The target is a pectinesterase inhibitor domain-containing protein from Linum tenue.

Target sequence: MEDLVGVSMKLTARNATRIVKRISRMLITRGAAMDPYCRHALGDCLELYADAKGELNDAAKDVFEYRDCFKANVEVSAAMDSASTCEDGFRERRYRSGHPLAVENEVFFRLTAVLLSFINMLHYN

Starting minibinder: MSLAEEFEEAAEKAFEVVDEARERGVGEEEASYYYSKVLKAMEDGDLEEAVKIFREMADEIEKLIE

Modelled complex:
């Protein structure tokens, strides 16, 4: 089980890093020509996914160094909320379909869901 | 190479291919299909199957770029 948690956590953190890079590239290359509301939503998502990467790093320490699955669960849940919050930001601006992060948000949400299920199976105590 | 290392390597390759396809405006449906299969295998704890699916994902989506 620890191996599943380990690989899932690394995968999820890499995915967050790749999403941050993708957003940064879009803002640099297309930002000036981009619809201002889309650009603002992307900027919000950039911050959300950067925070999620930090939360996943903290969750890894809590599982493997401190054996605190409850705290790790809270941190991964916060990372999961980053995907939901990013998606809601686009929906609030009426970019329900065709927005640039739809696939990324769905995949990250599901990756964090899988990770949470593995953490709940560890049963250190 | 351990199964965990195979998983990490296969995932990284698949992500590189998906990112390139997405930048060219292709592969969205294929990526969603393979991500669903990988996530199912991971939920089942079947890392060998997850590696196989990531490798298939990379191979099939790379064809769309060429």
């Amino acid at each position: 089980m620890e191996d599943l948690v380990g690989v899932s956590m690394k995968l999820t953190a890499r995915n967050a890093t790749r999403i941050v890079k993708r957003i940064s590239r879009m803002l640099i290359t297309r930002g000036a020509a981009m619809d201002p509301y889309c650009r603002h939503a992307l900027g919000d998502c950039l911050e959300l996914y950067a925070d999620a990467k930090g939360e996943l790093n903290d969750a890894a320490k809590d599982v493997f160094e401190y054996r605190d699955c409850f705290k790790a669960n809270v941190e991964v849940s916060a990372a999961m909320d980053s995907a939901s919050t990013c998606e809601d930001g686009f929906r609030e601006r009426r970019y329900r379909s065709g927005h640039p992060l739809a696939v990324e948000n769905e995949v990250f949400f599901r990756l964090t869901a899988v990770l949470l299920s593995f953490i709940n199976m560890l049963h250190y105590n | 190479m351990s199964l965990a290392e195979e998983f990490e390597e296969a995932a990284e390759k698949a992500f590189e291919v998906v990112d390139e396809a997405r930048e060219r405006g292709v592969g969205e449906e294929e990526a969603s299909y393979y991500y669903s299969k990988v996530l199912k295998a991971m939920e089942d704890g079947d890392l060998e199957e997850a590696v196989k699916i990531f490798r298939e994902m990379a191979d099939e989506i790379e064809k769309l770029i060429e």

Every structure and every effect on binding described here was computed, not measured.

The first mutant, A11G/F15I/S36D, was predicted to be harmless but no better, so the starting design stayed as the parent sequence. On the binder's first helix, Gly11 gave up a faint contact with target Leu11, while Ile15 lost that leucine but still rested against target Arg18. On the second helix, Asp36 turned a hydrogen bond with target Arg110 into a salt bridge. Binder Glu16 and Glu43 also gained salt bridges, so gains and losses may have canceled.

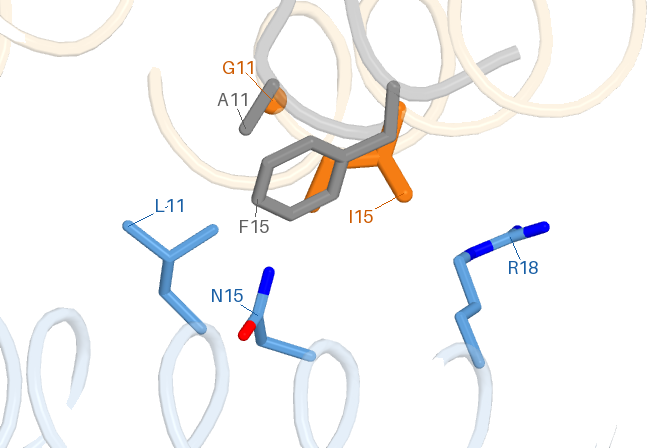
F15I and A11G near target Leu11, Asn15 and Arg18, with old side chains in gray, new ones in orange and target residues in blue. Here and below, any dashes link polar atoms that lie close in one sampled model; some don't hold up in repeat predictions, and the text doesn't count them.

E8Y/F15Y/G45M was computed to be unfavorable. Binder Tyr8 traded a salt bridge with target Lys10 for packing and a hydrogen bond to target Arg14. Tyr15 kept the old ring's partners, and Met45, in a binder loop, reached target Met1, Leu4 and Met121. Binder Leu47 lost target Val7, however, and no one swap could be blamed.

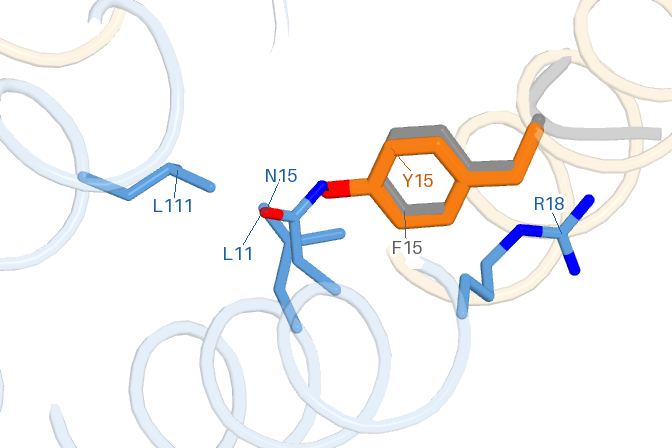
F15Y with target Leu11, Asn15, Arg18 and Leu111.

On its own, A11I was predicted to be harmful. Isoleucine packed against target Leu11, which alanine had only grazed, but binder Phe15 lost that same leucine and binder Met42 lost target Val114. The branched side chain probably crowded its neighbors.

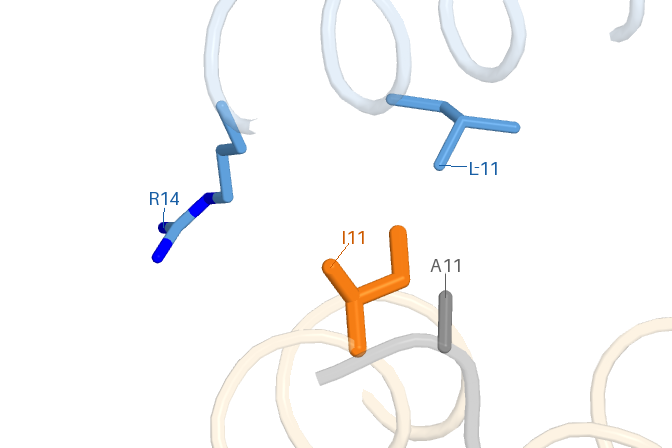
A11I beside target Leu11 and Arg14.

R22F was computed to be strongly favorable and became the parent sequence. The binder's arginine had made a salt bridge with target Glu104, but it also sat close to the target's own Arg22. Phenylalanine lay against both residues and kept the contact with target Val103. Replacing charge repulsion with a broad packing surface apparently outweighed the lost salt bridge.

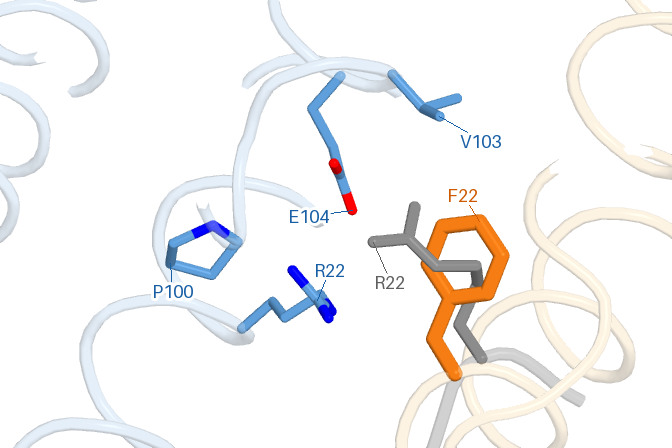
R22F among target Arg22, Pro100, Val103 and Glu104.

One helical turn away, D19W was predicted to be very harmful, and the binder no longer had a reliable placement on the target. Its Asp19 had paired with target Arg18. Losing that charge, adding a bulky ring, or both could have been responsible.

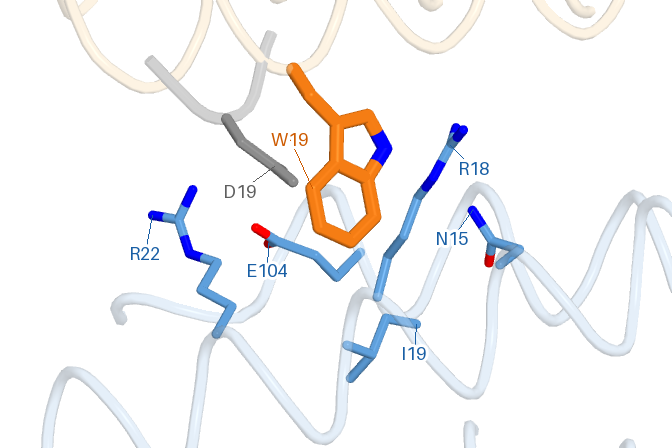
D19W with target Asn15, Arg18, Arg22 and Glu104.

F15D was computed to be highly unfavorable. Aspartate formed salt bridges with target Arg14 and Arg18, but gave up the ring's packing against target Leu11 and Arg18. Binder Tyr35 also lost target Val103. Despite the flanking arginines, this spot seemed to need nonpolar bulk more than a complementary charge.

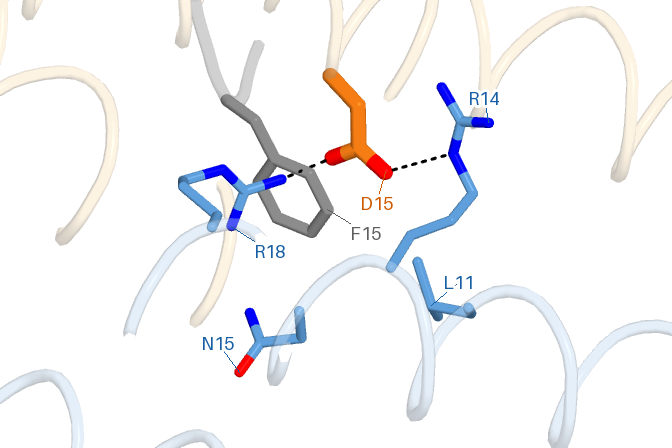
F15D facing target Leu11, Arg14, Asn15 and Arg18.

The mutant F22R/Y35A/S36A was predicted to be severely harmful, leaving no trustworthy model of the complex. It restored the binder's less favorable arginine, removed the tyrosine that covered target Val103 and Val107, and dropped the hydrogen bond to target Arg110. The cost of each alanine could not be separated out.

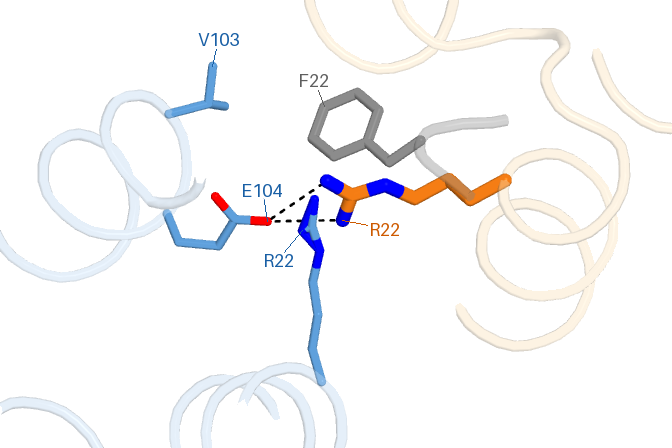
F22R near target Arg22, Val103 and Glu104.

Tested alone, S36D was predicted to be helpful, and it joined R22F in the parent sequence. A salt bridge replaced serine's hydrogen bond to target Arg110, as suits a carboxylate facing a positive side chain. Binder Glu43 also paired with that arginine, and binder Met42 regained target Val114. The benefit may have been masked by the accompanying swaps in the first mutant.

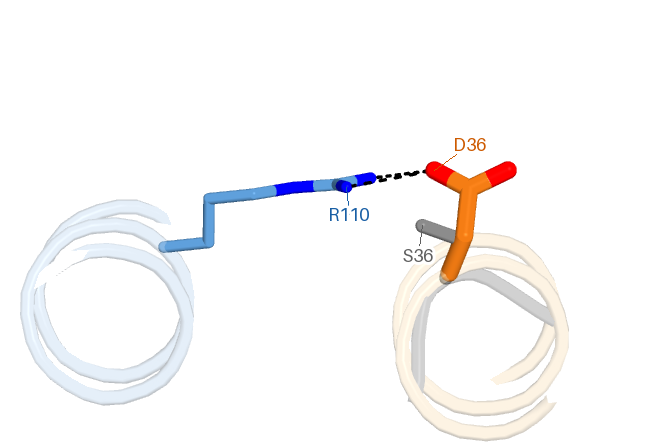
S36D next to target Arg110.

L39N, in the second helix, was computed to be very unfavorable. Leucine had packed against target Arg110 and Leu111, whereas asparagine touched only the arginine. Binder Met42 and Glu43 lost contacts with target Leu111 and Val114, respectively. A polar amide was probably a poor match for such greasy surroundings.

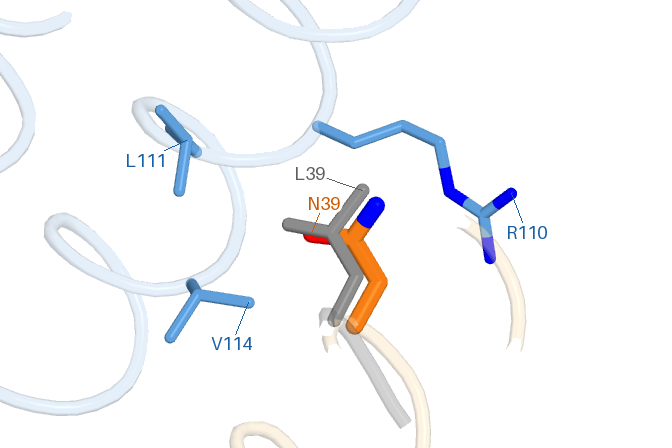
L39N with target Arg110, Leu111 and Val114.

E8F/E16D/G45K was predicted to be neutral and was not kept. Binder Phe8 exchanged its salt bridge for packing on target Val7, Lys10 and Leu11, while position 16 made no lasting contact with either side chain. Lys45 stretched across target Met1, Leu4, Phe118 and Met121, where glycine had only brushed Leu4. Possibly offsetting this, binder Glu43 lost its salt bridge, Met42 lost target Val114, and Asp19 approached the like-charged target Glu104.

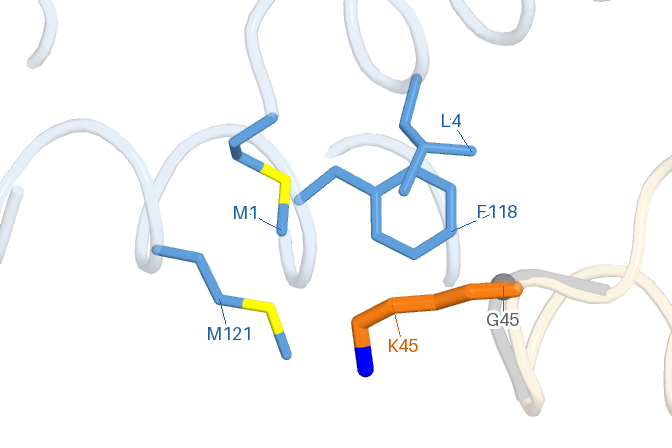
G45K with target Met1, Leu4, Phe118 and Met121.

The single swap E28S was computed to be unfavorable. The binder's glutamate had leaned on target Val103, which the shorter serine hardly reached, and the bridge from binder Glu43 to target Arg110 disappeared. Glutamate's length may have mattered here more than its charge.

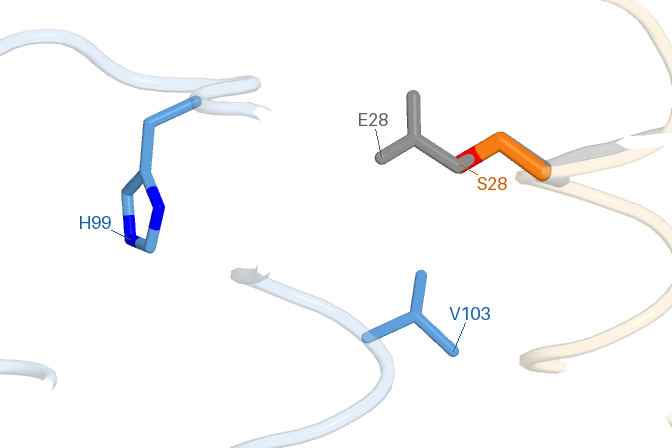
E28S near target His99 and Val103.

F15N/Y35W/L39E was predicted to be very harmful and gave no dependable binding arrangement. It put polar groups at two nonpolar binder positions, 15 and 39, and enlarged the ring over target Val103 and Val107. The result agreed with the earlier polar swaps at those two positions but said little about tryptophan.

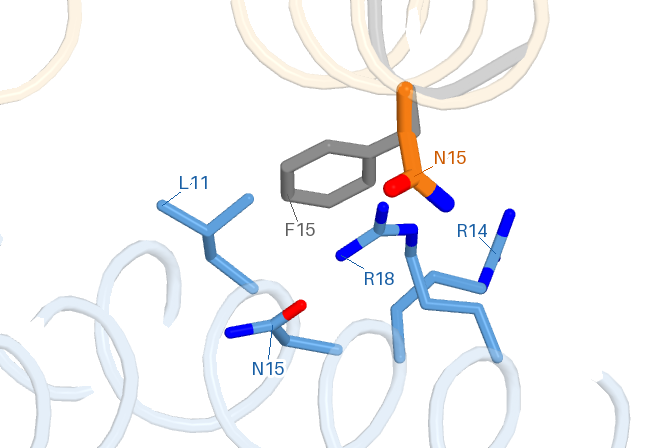
F15N, overlaid on the parent sequence's pose, with target Leu11, Arg14, Asn15 and Arg18.

F7V was predicted to be harmless, with no gain, and the parent sequence stood. The binder's new valine still touched target Val7 but no longer target Leu11, which binder Ala11 now contacted. Binder Met42 lost two nonpolar partners as well, yet the large ring appeared dispensable.

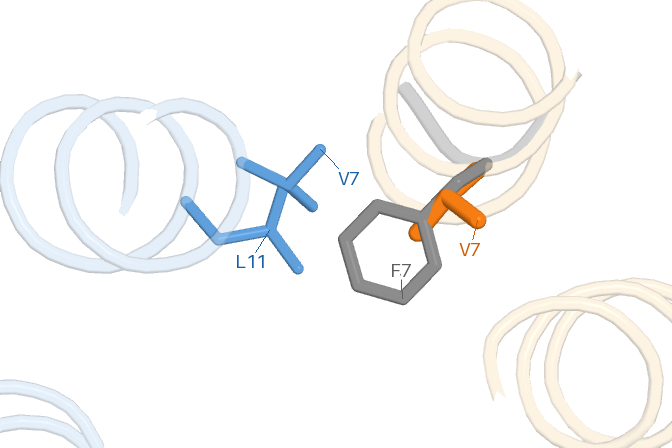
F7V against target Val7 and Leu11.

F22L was computed to be strongly unfavorable. Leucine kept the contact with target Arg22 but missed target Val103 and Glu104. Simply being uncharged was evidently not enough, and phenylalanine's longer, flat side chain seemed necessary to span both target helices.

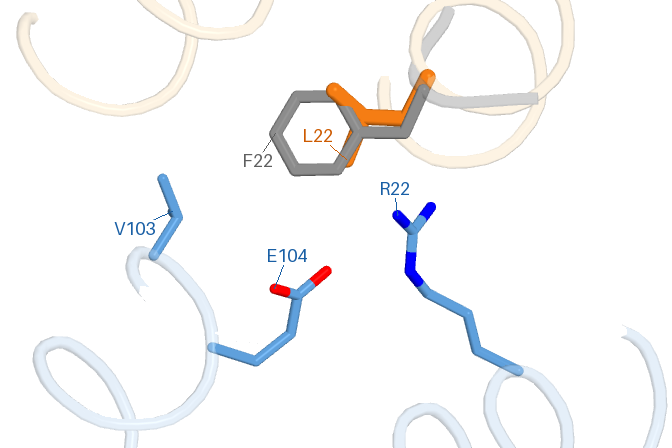
F22L with target Arg22, Val103 and Glu104.

In the binder's third helix, L47A was predicted to be highly harmful. Leucine had covered target Leu4 and Val7, while alanine only skimmed Leu4. Far along the interface, binder Phe22 lost target Glu104, suggesting that this leucine helped seat the whole binder.

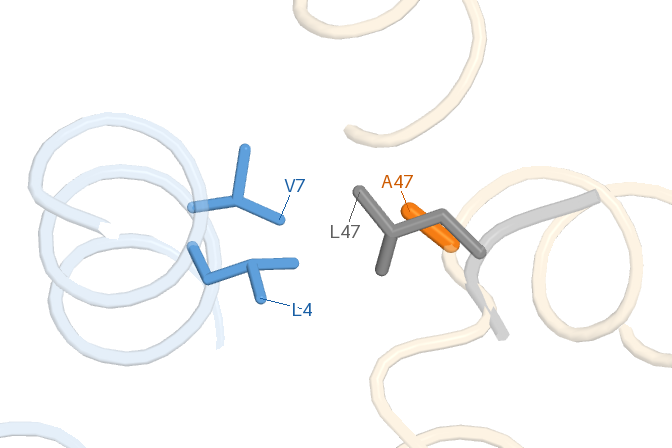
L47A beside target Leu4 and Val7.

V18E/D19S/M42W was computed to be very unfavorable. Binder Glu18 made new salt bridges with target Arg18 and Arg22, while Ser19 gave up the existing one with Arg18. Trp42 reached target Val7 and Phe118 but lost Leu111. Meanwhile, binder Phe22 slid from target Val103 and Glu104 toward Met26, and binder Glu28 also left Val103. The new contacts may have come at the expense of more valuable ones.

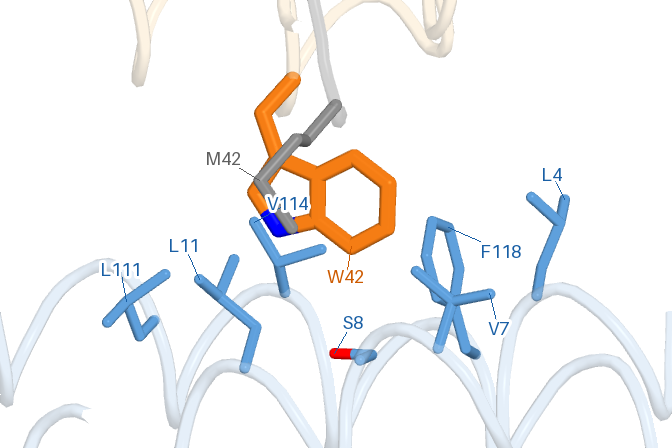
M42W among target Val7, Ser8, Leu11, Val114 and Phe118.

L39I/G45K/F54W was predicted to be helpful, and all three swaps entered the parent sequence. Binder Lys45 again lay across target Met1, Leu4, Phe118 and Met121, presumably using its long hydrocarbon stem. Trp54, in the third helix, kept phenylalanine's contact with target Leu11. Ile39 touched only target Arg110, just as asparagine had, so the earlier penalty more likely reflected polarity than the missing Leu111 contact alone. Binder Glu43 lost its salt bridge, and the overall gain could not be assigned to any one swap.

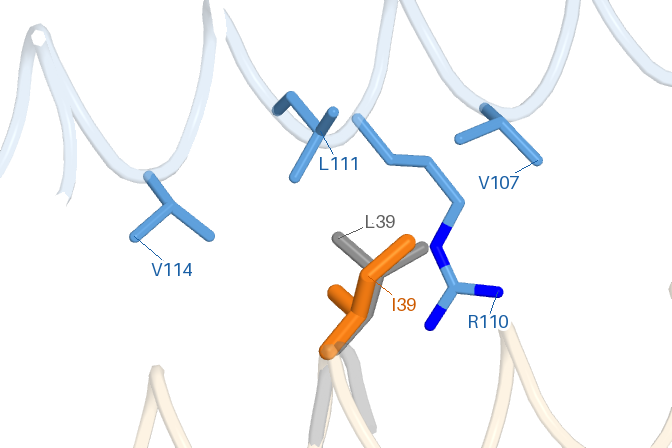
L39I with target Val107, Arg110, Leu111 and Val114.

The best design overall carried R22F/S36D/L39I/G45K/F54W. It had a confidently modelled interface and was computed to be far more favorable than the start.

Final sequence: MSLAEEFEEAAEKAFEVVDEAFERGVGEEEASYYYDKVIKAMEDKDLEEAVKIWREMADEIEKLIE

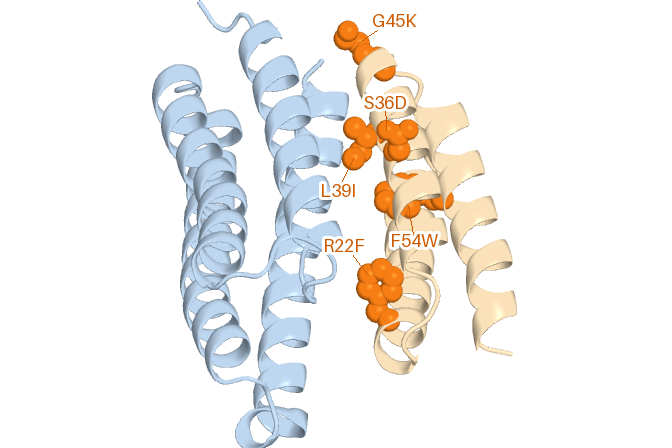
The final complex, with the target in pale blue, the binder in pale orange and side chains that differ from the start as orange spheres.

For this target, the predictions favored a binder with well-fitted nonpolar side chains and a few acids facing the target's arginines. The clearest preferences were phenylalanine at binder position 22, spanning target Arg22, Val103 and Glu104, and aspartate at 36, facing target Arg110. Nonpolar bulk at 15, leucine or isoleucine at 39, and leucine at 47 over target Leu4 and Val7 also appeared to carry the interface. Binder Asp19 and Glu28 were worth keeping, while Lys45 and Trp54 had support only as part of a combination.

The predictions argued against arginine or leucine at binder position 22, polar residues at 15 or 39, added bulk at 11 or 19, and shortening 28 or 47. Extra salt bridges or packing were not expected to improve binding when they displaced the contacts that already held the binder in place.